The target is a rhodanese-like domain-containing protein from Pseudomonadota.

Target sequence: MKRSITPSELAKRLETGGAPLILDVRRTEDAQADPSQVPGAEGRDPTEAEVWAAELPPDREVVIYCKHGRSISNTVLETLQARGVNACFIEGGLTAWNEAADDKPHVEKS

Starting binder, a nanobody numbered sequentially along its chain: QVQLVESGGGLVQAGGSLRLSCAASGSPLSIYAVGWYRQAPGKQRELVAAIRLGWGNVYADSVKGRFTLSRDNAKNTVYLQMNSLKPEDTAVYYCNVKGRRDYWGQGTQVTVSS

Predicted complex (target, then binder):
């Protein structure tokens, strides 16, 4: 699996079946500030990645995302890959996913 | 495609209660985080509460302890129970999900009189 997947590529996968396991690995603060999630995603604390990675189905493709697709996604990806998990992150994170979904404001942010 | 319809708004006295519903068609709500937002006249739309996947519910500080989310997957509906309503809760309330597109309902007016 490539290191990253674009929002458009993931959206296409979700439409055609064979959806990956999608994990929201944002910091708690960011996930509280913007509660939106990629459809079917499950929240996972990125600081606990070593623990919950052991619980992942061994043969599932995994897509992770944080807010912007930067340091947290890279750190969690490395942890998953060290366990042999077939994983990648959403390019640009939740921010890019939300921008690709709509031309209008999604959430009021201060 | 997801279509969202809010209902349950109305006029209520301060201290009263309302239950808002966000009913969906076209896709099961069980795969979405569902957010409730409100917009008062002259104000920006603000997050009120959200029911999430794999994490606990989120509530704005101004509504904690007064508002409660619940989900009924069989009815494909999310509810916002609003208790101890105050005049400052007056707004149009919207539910929202994010999929390939940003889906919003048309909104339901809540008016709290003193």

All structures and effects described here come from computer prediction, not from binding experiments.

## Mutant 1

In the starting binder, CDR2 residue Trp55 packs against the target's Asp24, Ala31 and Gly43, while Gly99 in CDR3 grazes its Pro39, Trp97 and Ala101. What does Trp55Tyr + Gly99Asn do?

Prediction: Computed binding goes up, and this becomes the working design. Tyr55 keeps the packing and adds hydrogen bonds to Asp24, including its backbone. Asn99 packs on Pro39, while binder Arg100 trades a salt bridge with target Glu15 for packing on Trp97 and Ala101. Either mutation could supply the gain.

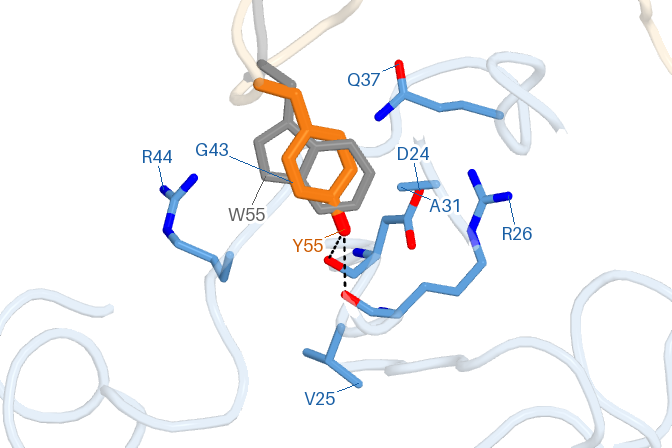
Trp55Tyr near target Asp24, Ala31 and Gly43, with the old side chain gray, the new one orange and target residues blue. In every panel, a dashed line is a polar contact in that particular model; the description keeps to bonds found in a majority of the models.

## Mutant 2

Binder Arg52, in CDR2, hydrogen-bonds to the backbone of target Ala31 and packs on Pro35. What if Arg52Gly + Tyr55Trp removes this side chain and restores the larger ring beside target Asp24?

Prediction: Binding is computed to be far weaker, with no reliable pose. The starting design accommodated Trp55, so losing the arginine is the likelier main cause.

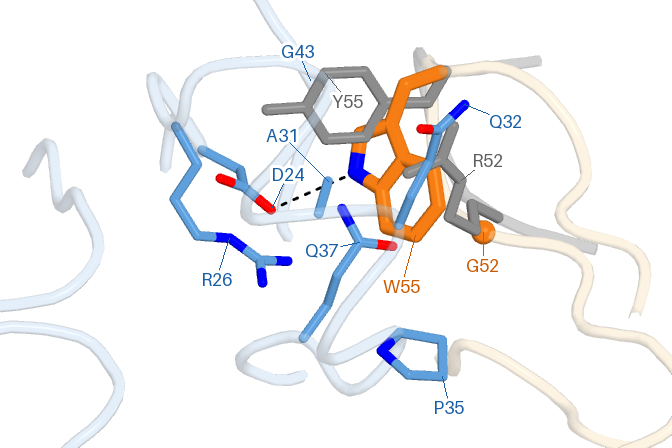
Arg52Gly + Tyr55Trp near target Asp24, Ala31 and Pro35.

## Mutant 3

Next to Arg52, binder Leu53 packs on target Gly40 and Ala41, and its backbone hydrogen-bonds to Gln37 and Gly43. How does Arg52Gly + Leu53Ser fare?

Prediction: It ranks far worse and cannot be placed confidently on the target. Serine could in principle keep the backbone bonds, so suspicion again falls on the missing arginine.

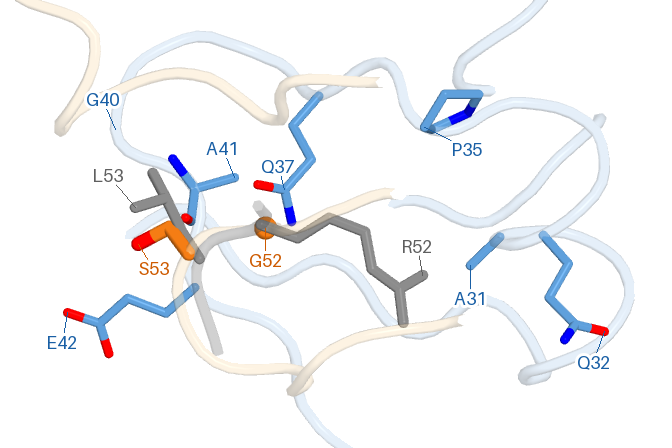
Arg52Gly + Leu53Ser near target Ala31, Pro35, Gln37 and Ala41.

## Mutant 4

In CDR3, Arg100 packs on target Trp97 and Ala101 and hydrogen-bonds to the backbone of Ala100. Its neighbor Arg101 forms a salt bridge with target Asp103. What follows from Arg100Tyr + Arg101His?

Prediction: Predicted binding is much weaker, and the pose becomes uncertain. Giving up positive charge beside an acidic target loop may be responsible, though neither mutation is tested alone.

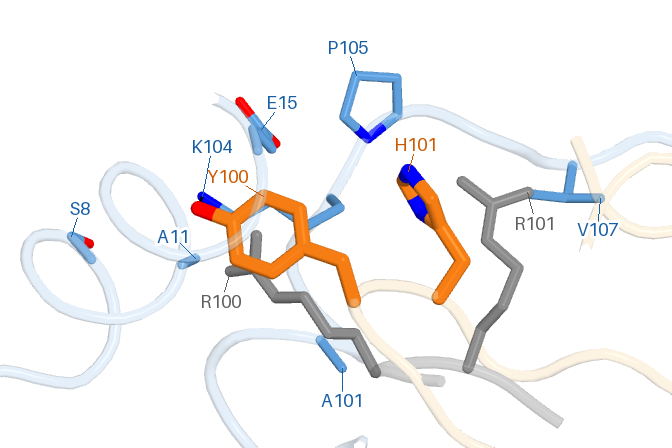
Arg100Tyr + Arg101His near target Ala11, Glu15, Ala101 and Lys104.

## Mutant 5

Binder Ile31, in CDR1, makes a backbone-to-backbone hydrogen bond with target Gly40, and Tyr55 both packs on and bonds to target Asp24. What is the effect of Ile31Asn + Tyr55Met?

Prediction: The pair is predicted to impair binding severely, leaving no dependable pose. Flexible methionine may be a poor substitute for a flat ring, but Asn31 could also contribute.

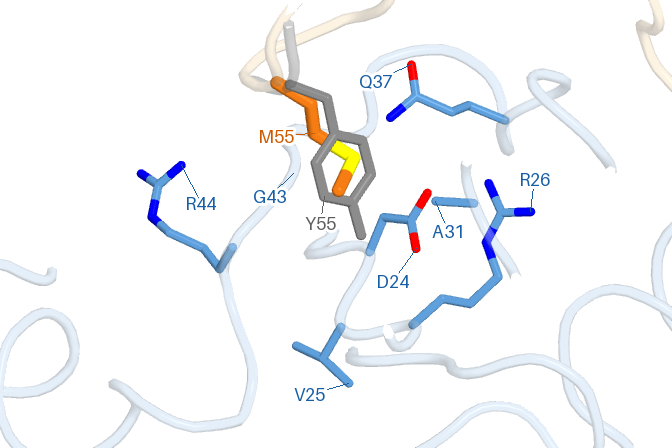
Tyr55Met near target Asp24, Ala31 and Gly43.

## Mutant 6

Binder Tyr32, in CDR1, rests on target Pro39, while Gly54 in CDR2 brushes the target's Glu42 and Gly43. How does Tyr32Asn + Gly54Val compare with the working design?

Prediction: It is a far poorer predicted binder, without a credible placement. Aromatic rings stack well on proline, a contact asparagine probably cannot replace. Branched valine may also crowd the target loop.

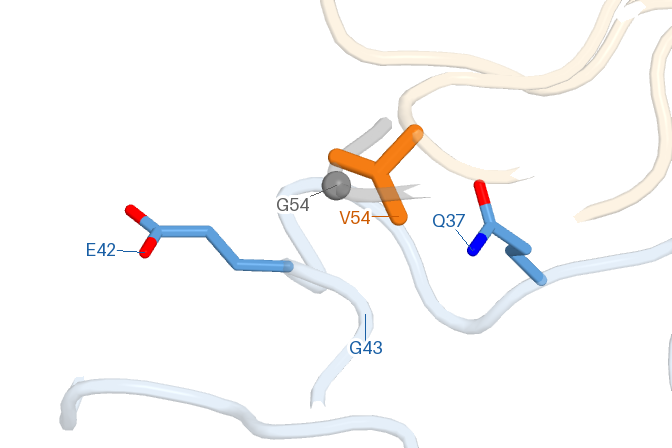
Gly54Val near target Gln37, Glu42 and Gly43.

## Mutant 7

Binder Tyr55 hydrogen-bonds to Asp24, on a target strand, and packs against Ala31 and Gly43. What happens when Tyr55Phe removes its hydroxyl?

Prediction: Predicted binding is stronger, and Phe55 joins the working design. The hydrogen bonds disappear, but the ring keeps its packing and also reaches target Arg44. Ring packing seems to matter most here, and the hydroxyl's bonds may not have repaid the cost of taking it out of water.

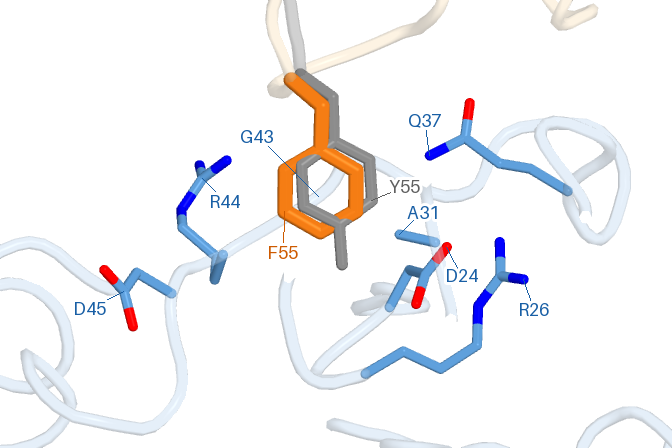
Tyr55Phe near target Asp24, Ala31, Gly43 and Arg44.

## Mutant 8

The ring of binder Tyr32 still lies against target Pro39. What does Tyr32Arg do?

Prediction: Computed binding drops sharply, and no pose is trustworthy. This single mutation shows that the position matters to the prediction. Like asparagine earlier, arginine probably lacks the broad, flat face that suits proline.

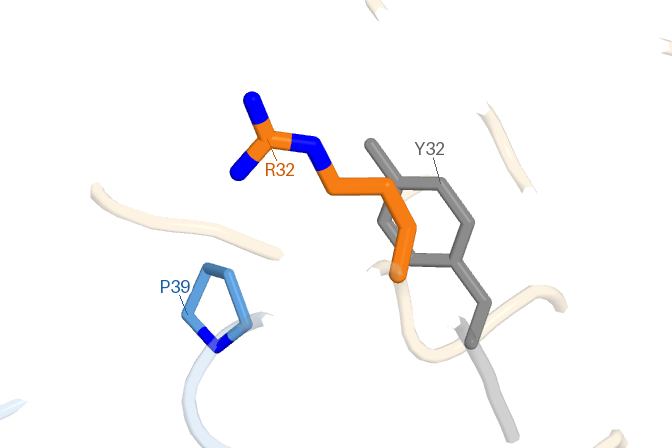
Tyr32Arg beside target Pro39.

## Mutant 9

In CDR2, Ala50 packs on target Pro35, and Val58 on Gln32 in a target helix. What comes of enlarging both with Ala50Leu + Val58Ile?

Prediction: The mutant ranks much worse. Both new residues keep their partners, but binder Leu47 loses Pro35, and binder Ala33 loses Ser36 and Gln37. Some new contacts form, yet Arg52 also nears the like-charged target Arg26. The extra bulk probably props the surfaces apart.

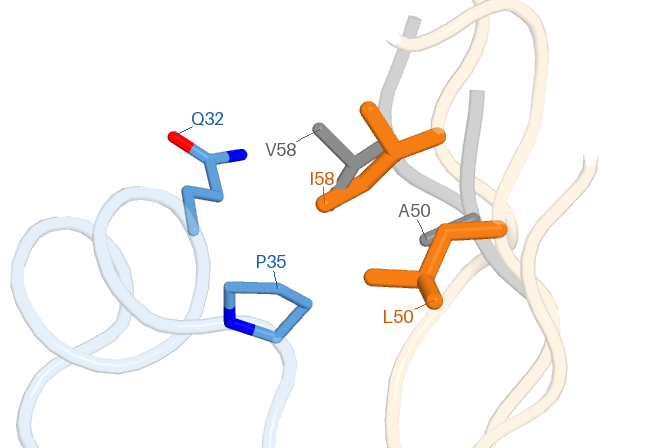
Ala50Leu + Val58Ile beside target Pro35 and Gln32.

## Mutant 10

Binder Phe55 packs on target Asp24, Ala31, Gly43 and Arg44, and Lys98 in CDR3 on target Ser36 and Asn98. How does Phe55Lys + Lys98Ser perform?

Prediction: Modelled binding is far weaker, with no convincing pose. Lysine might pair with Asp24, but it likely cannot reproduce the ring's packing. The cost of shortening Lys98 remains unknown.

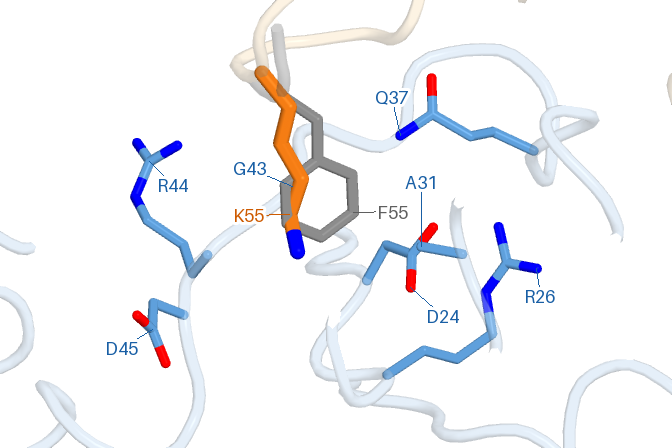
Phe55Lys laid onto the earlier design's pose, near target Asp24, Ala31, Gly43 and Arg44.

## Mutant 11

Binder Gly54 only skims target Gly43, while Phe55 lies against it and Asp24, Ala31 and Arg44. What results from Gly54Ala + Phe55Gln?

Prediction: Computed binding falls steeply. Ala54 packs on target Glu42, and Gln55 hydrogen-bonds to Gln37 but keeps only Gly43 from the ring's old packing. The new contacts apparently do not offset that loss, and alanine may also strain a backbone suited to glycine.

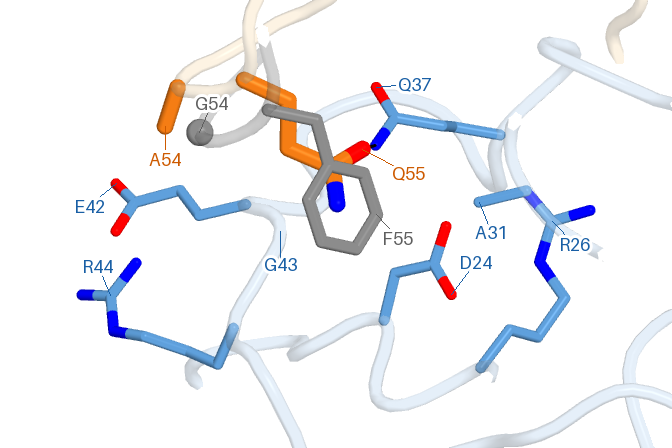
Gly54Ala + Phe55Gln near target Asp24, Gln37, Glu42 and Gly43.

## Mutant 12

Binder Arg52 bonds to the backbone of target Ala31 and packs on Pro35, and Phe55 also lies against Ala31. Where does Arg52Tyr + Phe55Leu rank?

Prediction: It ranks far worse, with its placement unresolved. Tyrosine lacks arginine's flexible reach, and leucine is hydrophobic but not flat. Either shortcoming could explain the result.

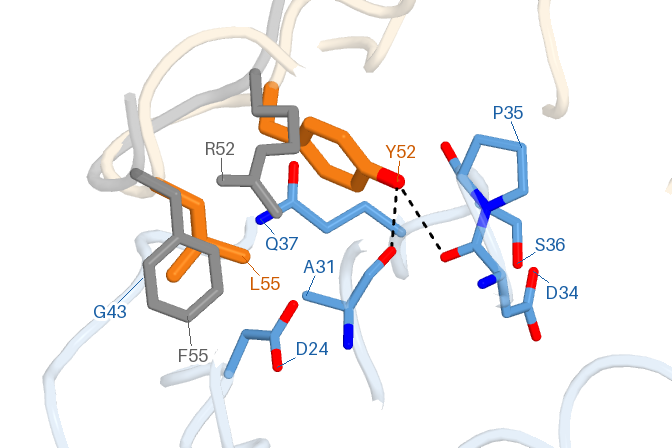
Arg52Tyr + Phe55Leu near target Asp24, Ala31, Pro35 and Gly43.

## Mutant 13

Binder Leu53 now packs on target Ala41 and Glu42, with backbone hydrogen bonds to Gln37 and Gly43. Gly56, also in CDR2, has no lasting target contact. What does Leu53Asn + Gly56Pro do?

Prediction: The pair is predicted to improve binding, and both mutations enter the working design. Asn53 keeps the backbone bonds and the Glu42 contact, while Pro56 just grazes target Gln32. Binder Arg52 adds a bond to the backbone of target Asp34 and packs on Gln37, despite nearing Arg26. Binder Lys98 loses its packing, and Phe55 loses Arg44. Proline may steady the CDR2 loop, but its effect cannot be separated from asparagine's.

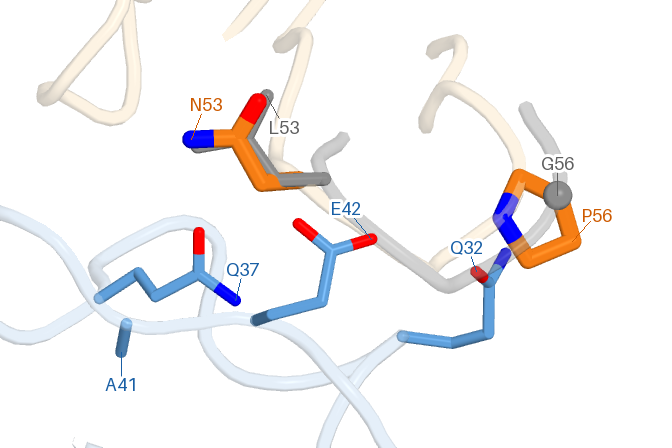
Leu53Asn + Gly56Pro near target Gln32, Gln37, Ala41 and Glu42.

## Mutant 14

Binder Phe55 packs on target Asp24, Ala31 and Gly43, and Val58 on target Gln32. What happens when Phe55Tyr + Val58Ser puts a hydroxyl at each position?

Prediction: This is a much poorer predicted binder. Tyr55 keeps the packing and hydrogen-bonds to Asp24 and the backbone of Arg26, but Ser58 has no steady contact. Lost packing at 58 may compound the earlier preference for phenylalanine at 55.

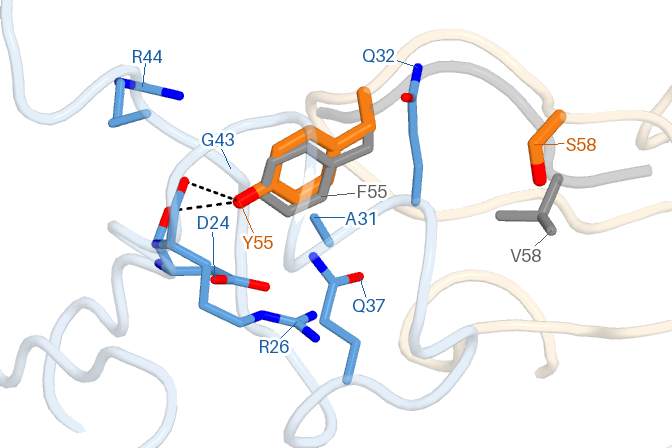
Phe55Tyr + Val58Ser near target Asp24, Arg26, Ala31 and Gln32.

## Mutant 15

Binder Arg52 now hydrogen-bonds to target Gln32 and the backbones of Ala31 and Asp34, and packs on Gln37 and Pro35, which binder Ala50 also touches. What is the effect of Ala50Leu + Arg52Gly?

Prediction: Computed binding goes down heavily, and the pose shifts. Gly52 merely brushes Gln37. Leu50 touches Pro35, but, as in mutant 9, binder Leu47 loses Pro35 and Ala33 loses Ser36. Crowding at 50 probably adds to the loss of arginine's hydrogen bonds.

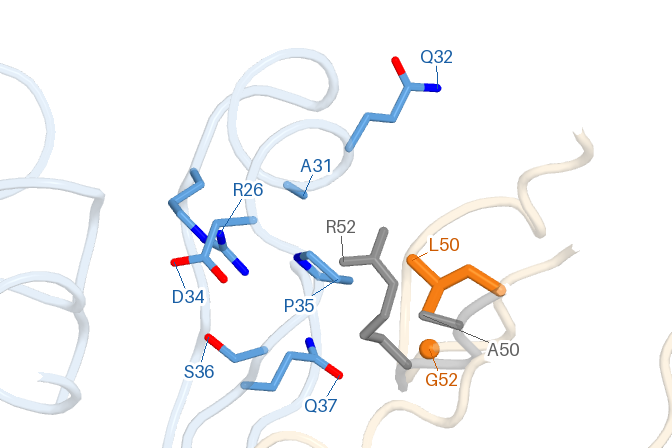
Ala50Leu + Arg52Gly near target Ala31, Gln32, Asp34, Pro35 and Gln37.

## Mutant 16

Binder Val58 packs against target Gln32. What does Val58Ser do alone?

Prediction: Predicted binding is weaker. Ser58 hardly reaches Gln32, suggesting that valine's nonpolar contact is useful. The loss is smaller than in mutant 14, which implies that Tyr55 added to the penalty there.

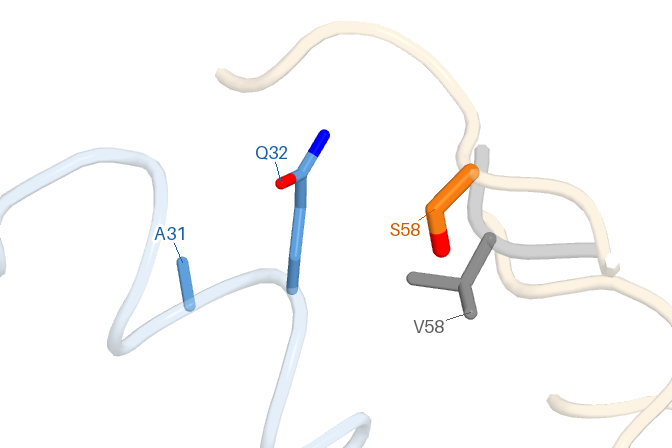
Val58Ser near target Ala31 and Gln32.

## Mutant 17

Binder Ile31 meets target Gly40 through a backbone hydrogen bond. How does Ile31Pro fare?

Prediction: Computed binding is essentially unchanged, and the working design keeps Ile31. Pro31 retains the bond, presumably through its carbonyl, although binder Ala33 loses target Gln37. The contact evidently does not require isoleucine's side chain.

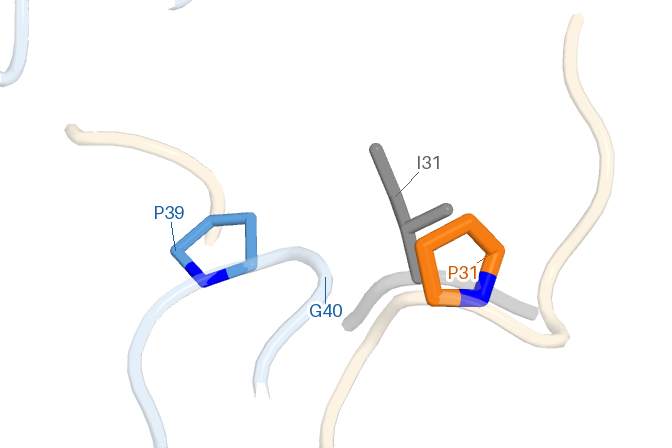
Ile31Pro beside target Pro39 and Gly40.

## What the target wants

The best design is mutant 13, which differs from the start by Leu53Asn + Trp55Phe + Gly56Pro + Gly99Asn. Its predicted binding is far stronger than the starting design's, and its interface is modelled with confidence.

Final sequence: QVQLVESGGGLVQAGGSLRLSCAASGSPLSIYAVGWYRQAPGKQRELVAAIRNGFPNVYADSVKGRFTLSRDNAKNTVYLQMNSLKPEDTAVYYCNVKNRRDYWGQGTQVTVSS

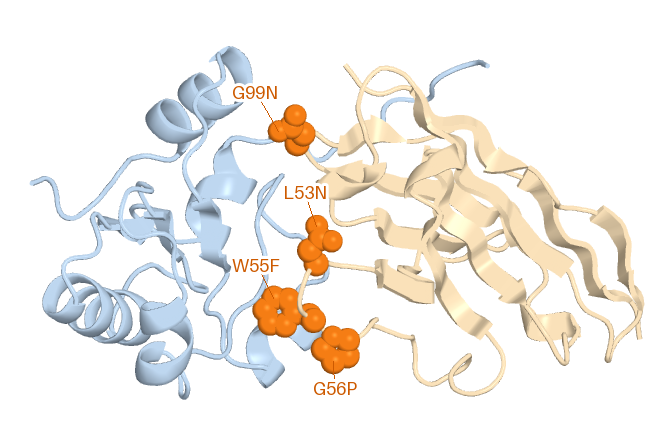
The whole final complex, with the target pale blue, the binder pale orange and side chains that differ from the start as orange spheres.

The predictions favor a binder that grips the target's Asp34 to Gly43 loop and the helix before it, chiefly through CDR2. They favor arginine at binder position 52, reaching the backbones of target Ala31 and Asp34, and an aromatic ring at 55 against target Asp24, Ala31 and Gly43. Phenylalanine does better there than tyrosine, despite making fewer hydrogen bonds. Binder Tyr32 on target Pro39 and Val58 on target Gln32 have the most direct support, since replacing either alone weakens predicted binding.

Binder positions 31 and 53 hydrogen-bond through their backbones and accept some change of side chain. Asn53, Pro56 and Asn99 belong to the best design, but each arrived with another mutation.

The predictions argue against removing Arg52, putting a nonaromatic residue at 55, enlarging Ala50 or Gly54, and replacing the CDR3 arginines together, though all these warnings rest on paired mutations. Overall, they favor keeping ring packing and a close fit along the target loop over trading them for new polar contacts.